How does an antibody hold a surface where oily side chains sit among hydroxyls, amides and charges? Covering a nonpolar group is usually favourable, but a polar group that loses its water needs a new partner. This site on Metlim_0128, a UPF0235 protein from Methanomicrobiaceae, presents both kinds across its strands and neighbouring loops.

Target sequence: MNLEDAVFKSGTGITITLDVSPGSKKTQFPSGYNEWRKAILCRISAPPVDGKANKEIERAVSDFFSIPKRNVSIISGQTSSLKRVLIEGIEPDRAVELLKSSINK

Starting antibody Fv: VH: EVQLVQSGAEVKKPGSSVKVSCKASGGSFRTYPISWVRQAPGQGLEWMGGIIPVIEQVNYAQKFQGRVTITADESTSTAYMELSSLRSEDTAVYYCARPNDTDYKTFIWGQGTLVTVSS VL: NFMLTQPHSVSESPGKTVTISCTRSSGSIGSDGLYWYQQRPGSAPTTVIYRGTERVSGVPDRFSGSIDSSSNSASLTISGLKTEDEADYYCQSEEVIEDITVFGGGTKLTVL

Co-folded model of the target and the binder:
Amino acid sequence: MNLEDAVFKSGTGITITLDVSPGSKKTQFPSGYNEWRKAILCRISAPPVDGKANKEIERAVSDFFSIPKRNVSIISGQTSSLKRVLIEGIEPDRAVELLKSSINK
Amino acid sequence: EVQLVQSGAEVKKPGSSVKVSCKASGGSFRTYPISWVRQAPGQGLEWMGGIIPVIEQVNYAQKFQGRVTITADESTSTAYMELSSLRSEDTAVYYCARPNDTDYKTFIWGQGTLVTVSS
Amino acid sequence: NFMLTQPHSVSESPGKTVTISCTRSSGSIGSDGLYWYQQRPGSAPTTVIYRGTERVSGVPDRFSGSIDSSSNSASLTISGLKTEDEADYYCQSEEVIEDITVFGGGTKLTVL
Repeated sequence: MNLEDAVFKSGTGITITLDVSPGSKKTQFPSGYNEWRKAILCRISAPPVDGKANKEIERAVSDFFSIPKRNVSIISGQTSSLKRVLIEGIEPDRAVELLKSSINK
Repeated sequence: EVQLVQSGAEVKKPGSSVKVSCKASGGSFRTYPISWVRQAPGQGLEWMGGIIPVIEQVNYAQKFQGRVTITADESTSTAYMELSSLRSEDTAVYYCARPNDTDYKTFIWGQGTLVTVSS
Repeated sequence: NFMLTQPHSVSESPGKTVTISCTRSSGSIGSDGLYWYQQRPGSAPTTVIYRGTERVSGVPDRFSGSIDSSSNSASLTISGLKTEDEADYYCQSEEVIEDITVFGGGTKLTVL
């Protein structure tokens, strides 16, 4: 498992690659890692291409990293299950550390 | 709802360059990808490239690599596409497009910019 | 690098059904990032189908999209054809990881 393949430095923060799965009773981020897609798994209750789903994802990511919601944005794949998310105000090494700790539990 | 307004039609000579602007209003600009798509008379839609303004990430279609430059200015909410070494085959309507941020299902298209390359 | 191949033209009488195919040359076609556009002369394209099968709000029920993995193709089906359906139709695939877009060659629909 190489989470670094889904986390990239970008300006004052990072971008991460998400693989979003619908139909969960509760939003979960992170929920695992997909080595084939090099993407962090995220589970949501809404369809992954719904505007409510995109806001649900941004909030879940914001809560996980303790980064203000306004600093979390979907920047690619707005209408796809595979998404790129910008998180401003965190360094790549810190983000990878938090993600690995959560996923390896 | 976001709107995209492009610069006006241009007539260019072969070998010159053209720079088309695409100004966004009525919505966020910074975090949304902007694509550039052209259509020659009687021809299909052709993706040229795109930009994600906030991270300044640019991707070009292989056909246009080396001739196209796509930029964005967050302060004016404007994207630009510059095509160099123009040929008559570059005569086309040039569109910008981006995801619609009210429904998240469709794209908003600019009105198009006719670029005519003639000797 | 892949291509999306569409028939150059299709035609049919009012009230009938047409199907426009969109075949992907390499890699598996899927619903994610797959769109269908309608374009009338002098206008920018408008989205009619997103996610391969989902109709945009306001698009008539007679428009439908489907995916066939065995032929590696998407299809746009228009039933109950009307003369106002006469237009050019494009499929498009968006590749999120590589941040690239591919359009099909386009199909001219004539309603006779």

Residues are numbered sequentially along each chain, not by an antibody scheme. Nothing here is measured: structures and binding effects alike are computational predictions. Each step applies script-chosen edits to the best design so far.

## Step 1: heavy 57, light 94

Problem: Is complex formation favoured or disfavoured by heavy Q57Y/light E94S?

Solution: Disfavoured, in the prediction. Heavy Q57 hydrogen-bonds to target R84, whereas tyrosine finds no lasting partner. Light S94 loses glutamate's faint contact with target T79, and light V96 leaves target G77. The missing hydrogen bond may contribute, and the starting design stays.

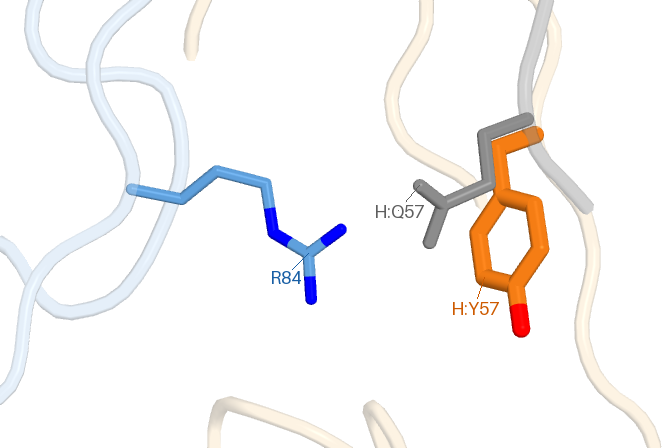
Heavy Q57Y beside target R84, with the old side chain gray, the new one orange and the target blue. In every panel, a dashed line is a polar contact in that particular model; only those that persist from model to model count as bonds in the text.

## Step 2: heavy 32 and 52

Problem: How does heavy Y32K/I52L affect the bound state?

Solution: The modelled bound state is greatly destabilised. Heavy K32, like the tyrosine, only grazes the target. Heavy L52 still meets target I75, but heavy I55 no longer does. Altered branching may disturb this nonpolar cluster, though the new lysine could also be responsible.

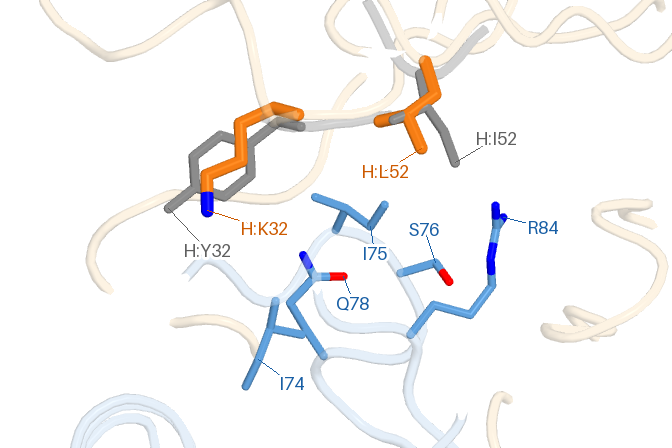
Heavy Y32K/I52L with target I74, I75, S76, Q78 and R84.

## Step 3: heavy 31 and 54

Problem: Is heavy T31Q/V54K a gain or a loss for binding?

Solution: Seemingly a large loss, as computed. Heavy Q31 gives up threonine's packing against target S73. Heavy K54 hydrogen-bonds to that serine and keeps valine's contact with target L86. However, the salt bridge from heavy R30 to target E88 disappears, and heavy I52 leaves target I75, apparently a poor trade.

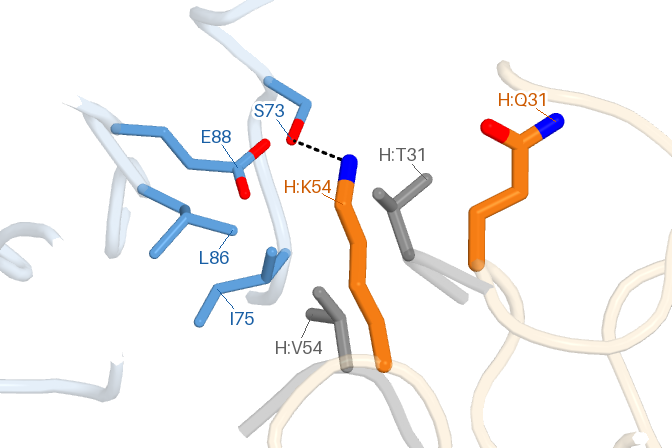
Heavy T31Q/V54K with target S73, I75, L86 and E88.

## Step 4: heavy 55 and 104

Problem: True or false: heavy I55W/Y104R makes a weaker binder.

Solution: True, predicted binding is much weaker. Heavy I55 nestles against target T15, I75 and L86; tryptophan instead meets target I75 and R84, and heavy Q57 loses its bond to that arginine. Heavy R104 trades tyrosine's contact with target G51 for packing against target N54 and a salt bridge to target E58. Tryptophan's bulk may cost more than that bridge returns.

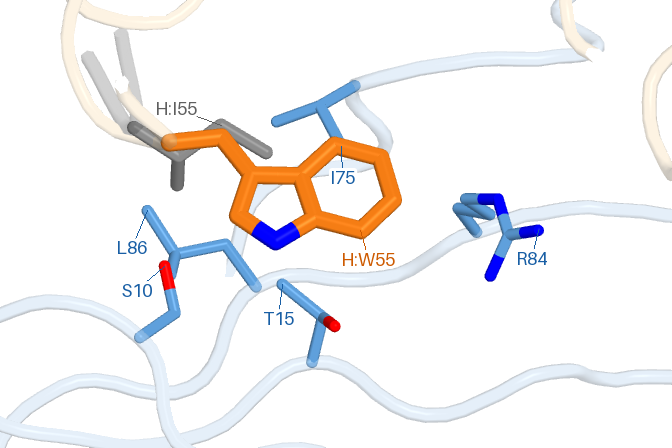
Heavy I55W with target S10, T15, I75, R84 and L86.

## Step 5: light 32 and 99

Problem: Would light D32Q/D99Y strengthen the grip?

Solution: No, predicted binding stays roughly level. Light Q32 preserves aspartate's hydrogen bonding to target S81 and extends it to target S80. Light Y99 loses the hydrogen bond to target S76 and the salt bridge to target R84. New contacts, including a backbone hydrogen bond from light V96 to target S76, may compensate. Neither edit is kept.

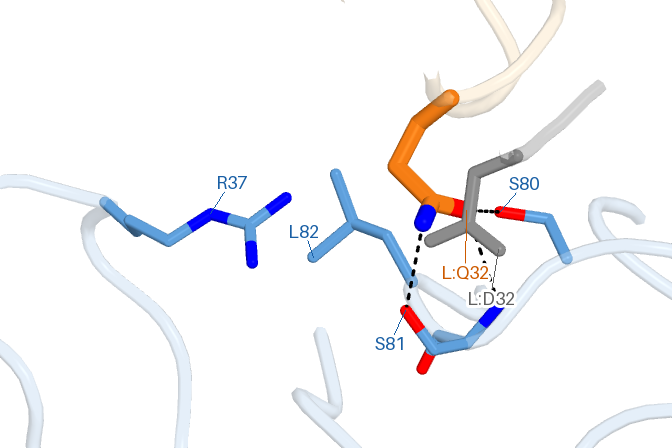
Light D32Q with target R37, S80, S81 and L82.

## Step 6: heavy 30, light 99

Problem: Does heavy R30H/light D99Y weaken binding?

Solution: Yes, sharply, in the prediction. Heavy H30 loses arginine's salt bridge to target E88, while light Y99 replaces aspartate's polar bonds with packing against target S76. Since step 5 tolerates light D99Y, suspicion falls on the shorter, mostly neutral histidine, although it is not tested alone.

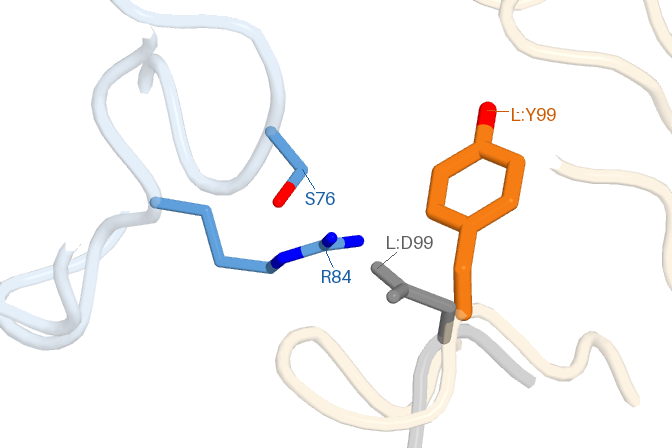
Light D99Y with target S76 and R84.

## Step 7: heavy 33, light 32

Problem: Does heavy P33Y/light D32N favour or disfavour the complex?

Solution: The computed complex is disfavoured. Light N32 retains hydrogen bonding to target S81 but no longer packs against it. Heavy Y33, like proline, only brushes target I75, while heavy I55 shifts from that residue to target S10. Replacing a rigid proline may unsettle nearby packing.

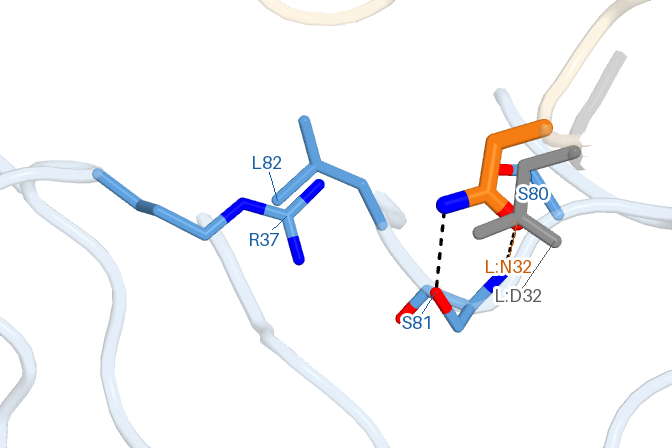
Light D32N with target R37, S80, S81 and L82.

## Step 8: heavy 31, light 99

Problem: What does heavy T31L/light D99Y do to the bound state?

Solution: Its predicted stability is essentially unaltered. Heavy L31 rests against target S73 as threonine does. Light Y99 gives up aspartate's bonds but packs against target S76 and hydrogen-bonds to target Q78. That may offset the losses, which include some packing at target I75 and L86. The starting design stays.

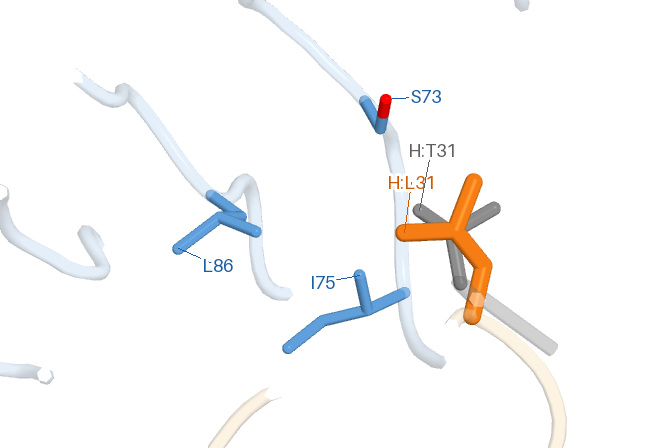
Heavy T31L with target S73, I75 and L86.

## Step 9: heavy 33, light 96

Problem: Would you call heavy P33H/light V96D a gain or a loss?

Solution: Seemingly a loss of predicted binding. Light V96 fits against target S76, G77, L82 and K83, whereas aspartate merely skims target R37, S80 and L82. A charge is probably costly to bury here. Heavy H33 also loses proline's slight contacts, so blame may be shared.

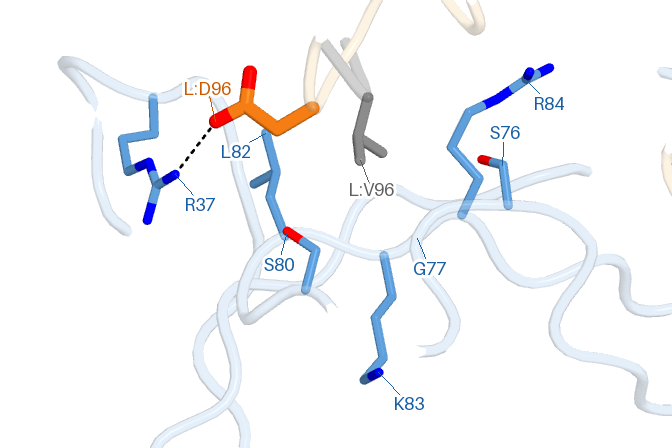
Light V96D with target residues including S76, G77, L82 and K83.

## Step 10: light 32 and 97

Problem: True or false: light D32L/I97F weakens the binder.

Solution: True, binding is expected to be far weaker. No reliable bound arrangement emerges, so the new contacts are unknown. Leucine cannot reproduce light D32's side-chain hydrogen bonding to target S81, and phenylalanine might crowd target L82, where light I97 sits. Both explanations are conjecture.

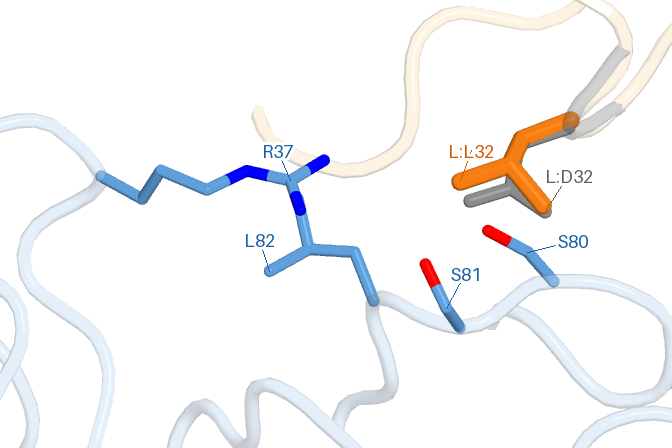
Light D32L, laid onto the earlier design's pose, with target R37, S80, S81 and L82.

## Step 11: light 35 and 97

Problem: Would light Y35Q/I97L tighten the hold on the target?

Solution: Yes, it strengthens predicted binding. Light Q35 loses tyrosine's hydrogen bond to target T79, but light E94 now supplies one. Light L97 contacts target L82 as isoleucine does, perhaps with a better fit. The contacts do not settle which edit helps. Both carry forward into the new best design so far.

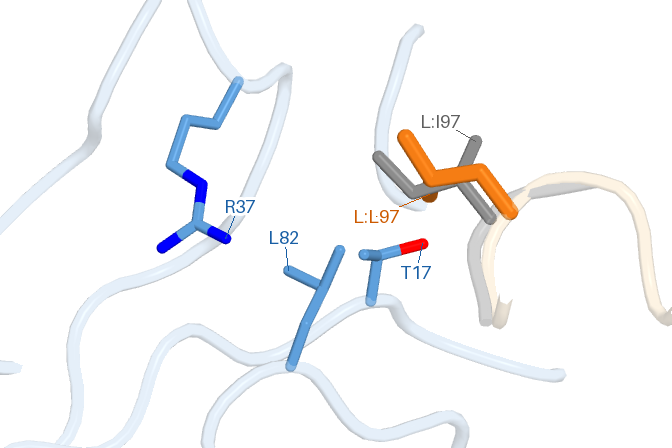
Light I97L with target T17, R37 and L82.

## Step 12: light 33 and 51

Problem: Does light G33D/R51E weaken binding?

Solution: Yes, as modelled, it does. Both positions make only glancing contacts before and after. Nearby light D32, however, loses its hold on target S80 and the backbone of target S81. Extra negative charge around that aspartate may displace it, or losing glycine may reshape its loop.

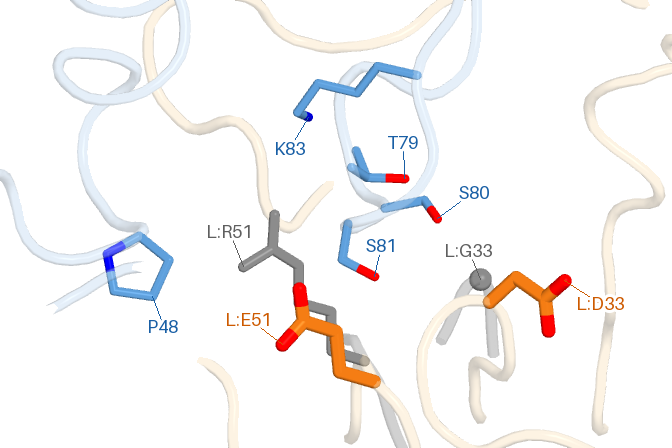
Light G33D/R51E with target P48, T79, S80, S81 and K83.

## Step 13: heavy 31 and 102

Problem: Is complex formation favoured or disfavoured by heavy T31V/T102S?

Solution: Neither; the prediction hardly moves. Heavy V31 keeps the similarly shaped threonine's packing against target S73, suggesting that the hydroxyl is dispensable. Heavy 102 has no persistent target contact either way. The step 11 design remains the best design so far.

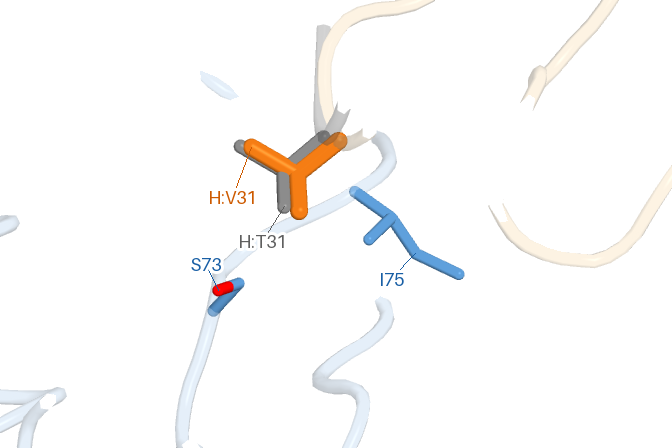
Heavy T31V with target S73 and I75.

## Step 14: heavy 99, light 35

Problem: How would you characterise the impact of heavy P99L/light Q35Y on the bound state?

Solution: The modelled bound state is stabilised. Heavy L99 extends proline's packing against target Q78 to target T79. The restored light Y35 takes back the hydrogen bond to target T79 from light E94. Elsewhere, heavy T31 gains a backbone hydrogen bond to target Q78, heavy P33 settles against target I75 and heavy Y104 meets target T79, although light D32 loses a salt bridge to target R37.

Leucine's reach and freer backbone plausibly help the antibody close around this target loop, but the returning tyrosine may contribute too. Both edits are kept.

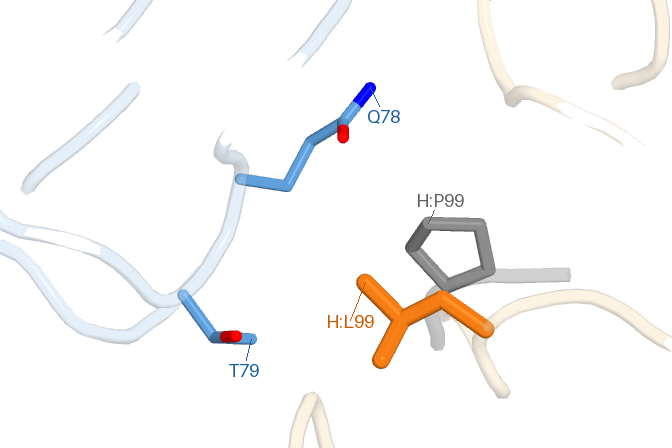
Heavy P99L with target Q78 and T79.

## Step 15: light 35 and 51

Problem: Is light Y35F/R51Y a gain or a loss for binding?

Solution: Seemingly a loss, by the computation. Light F35 touches target T79 but lacks the hydroxyl to hydrogen-bond with it, possibly leaving that threonine unsatisfied. Light Y51 preserves arginine's contact with target V49. Packing also lapses between heavy Y104 and target T79, and between light V96 and target K83.

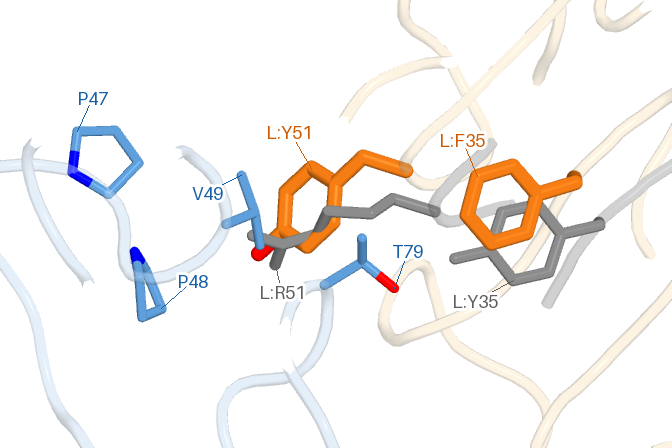
Light Y35F/R51Y with target P47, P48, V49 and T79.

## Step 16: heavy 99, light 32

Problem: True or false: heavy L99E/light D32N makes a weaker binder.

Solution: True, predicted binding falls steeply. Heavy E99 keeps leucine's contact with target Q78 but not T79, and heavy T31 and Y32 lose their hold on target Q78. Light N32 still hydrogen-bonds to target S81, but no longer to target S80. Burying glutamate is a plausible penalty, though light D32N also accompanies the loss in step 7.

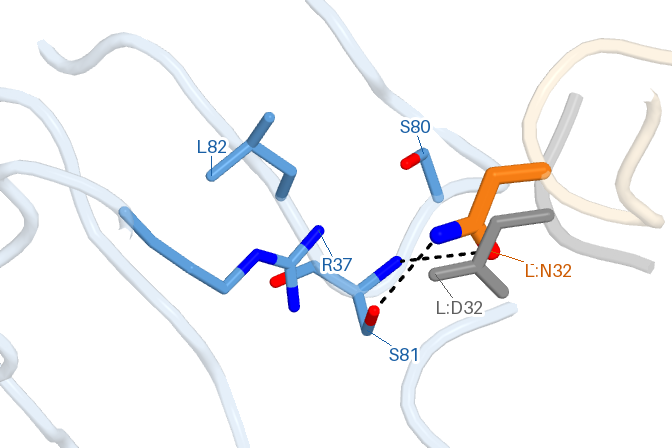
Light D32N with target R37, S80, S81 and L82.

## What this target wants

The best design overall comes from step 14 and is predicted to bind far better than the start. Because light Y35 is restored, its only net edits are heavy P99L/light I97L.

Final sequence: VH: EVQLVQSGAEVKKPGSSVKVSCKASGGSFRTYPISWVRQAPGQGLEWMGGIIPVIEQVNYAQKFQGRVTITADESTSTAYMELSSLRSEDTAVYYCARLNDTDYKTFIWGQGTLVTVSS VL: NFMLTQPHSVSESPGKTVTISCTRSSGSIGSDGLYWYQQRPGSAPTTVIYRGTERVSGVPDRFSGSIDSSSNSASLTISGLKTEDEADYYCQSEEVLEDITVFGGGTKLTVL

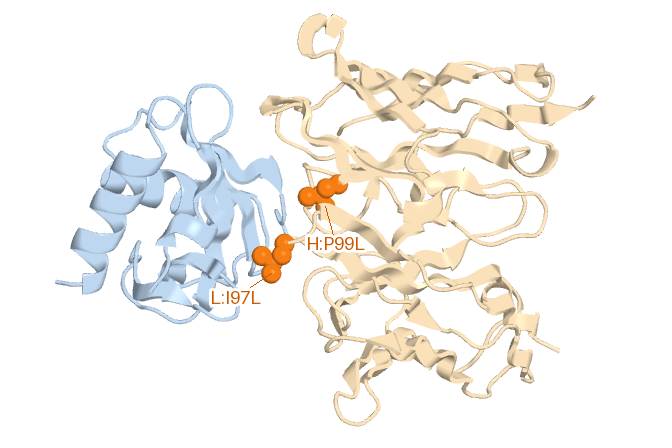
The final complex, with the target pale blue, the binder pale orange and side chains that differ from the start as orange spheres.

Since the edits come in pairs, preferences at single positions are inferences. Along the target's strands, the predictions favour moderately sized nonpolar side chains: heavy I52, V54 and I55 over target I75 and L86, and light V96 and L97 against target L82. Beside them, they favour heavy R30 pairing with target E88 and heavy Q57 hydrogen-bonding to target R84.

At the target loop from Q78 to S81, they favour packing from heavy L99 and Y104, a hydrogen-bond partner for target T79 such as light Y35, and a polar light 32, with aspartate retained and glutamine apparently tolerated. Heavy 31 accepts valine or leucine, and light D99's salt bridge seems replaceable when other contacts compensate.

The predictions argue against charges at heavy 54, heavy 99 or light 96, bulky rings at heavy 33, heavy 55 or light 97, and extra acids around light D32. They favour closer packing that leaves the target's polar groups with partners.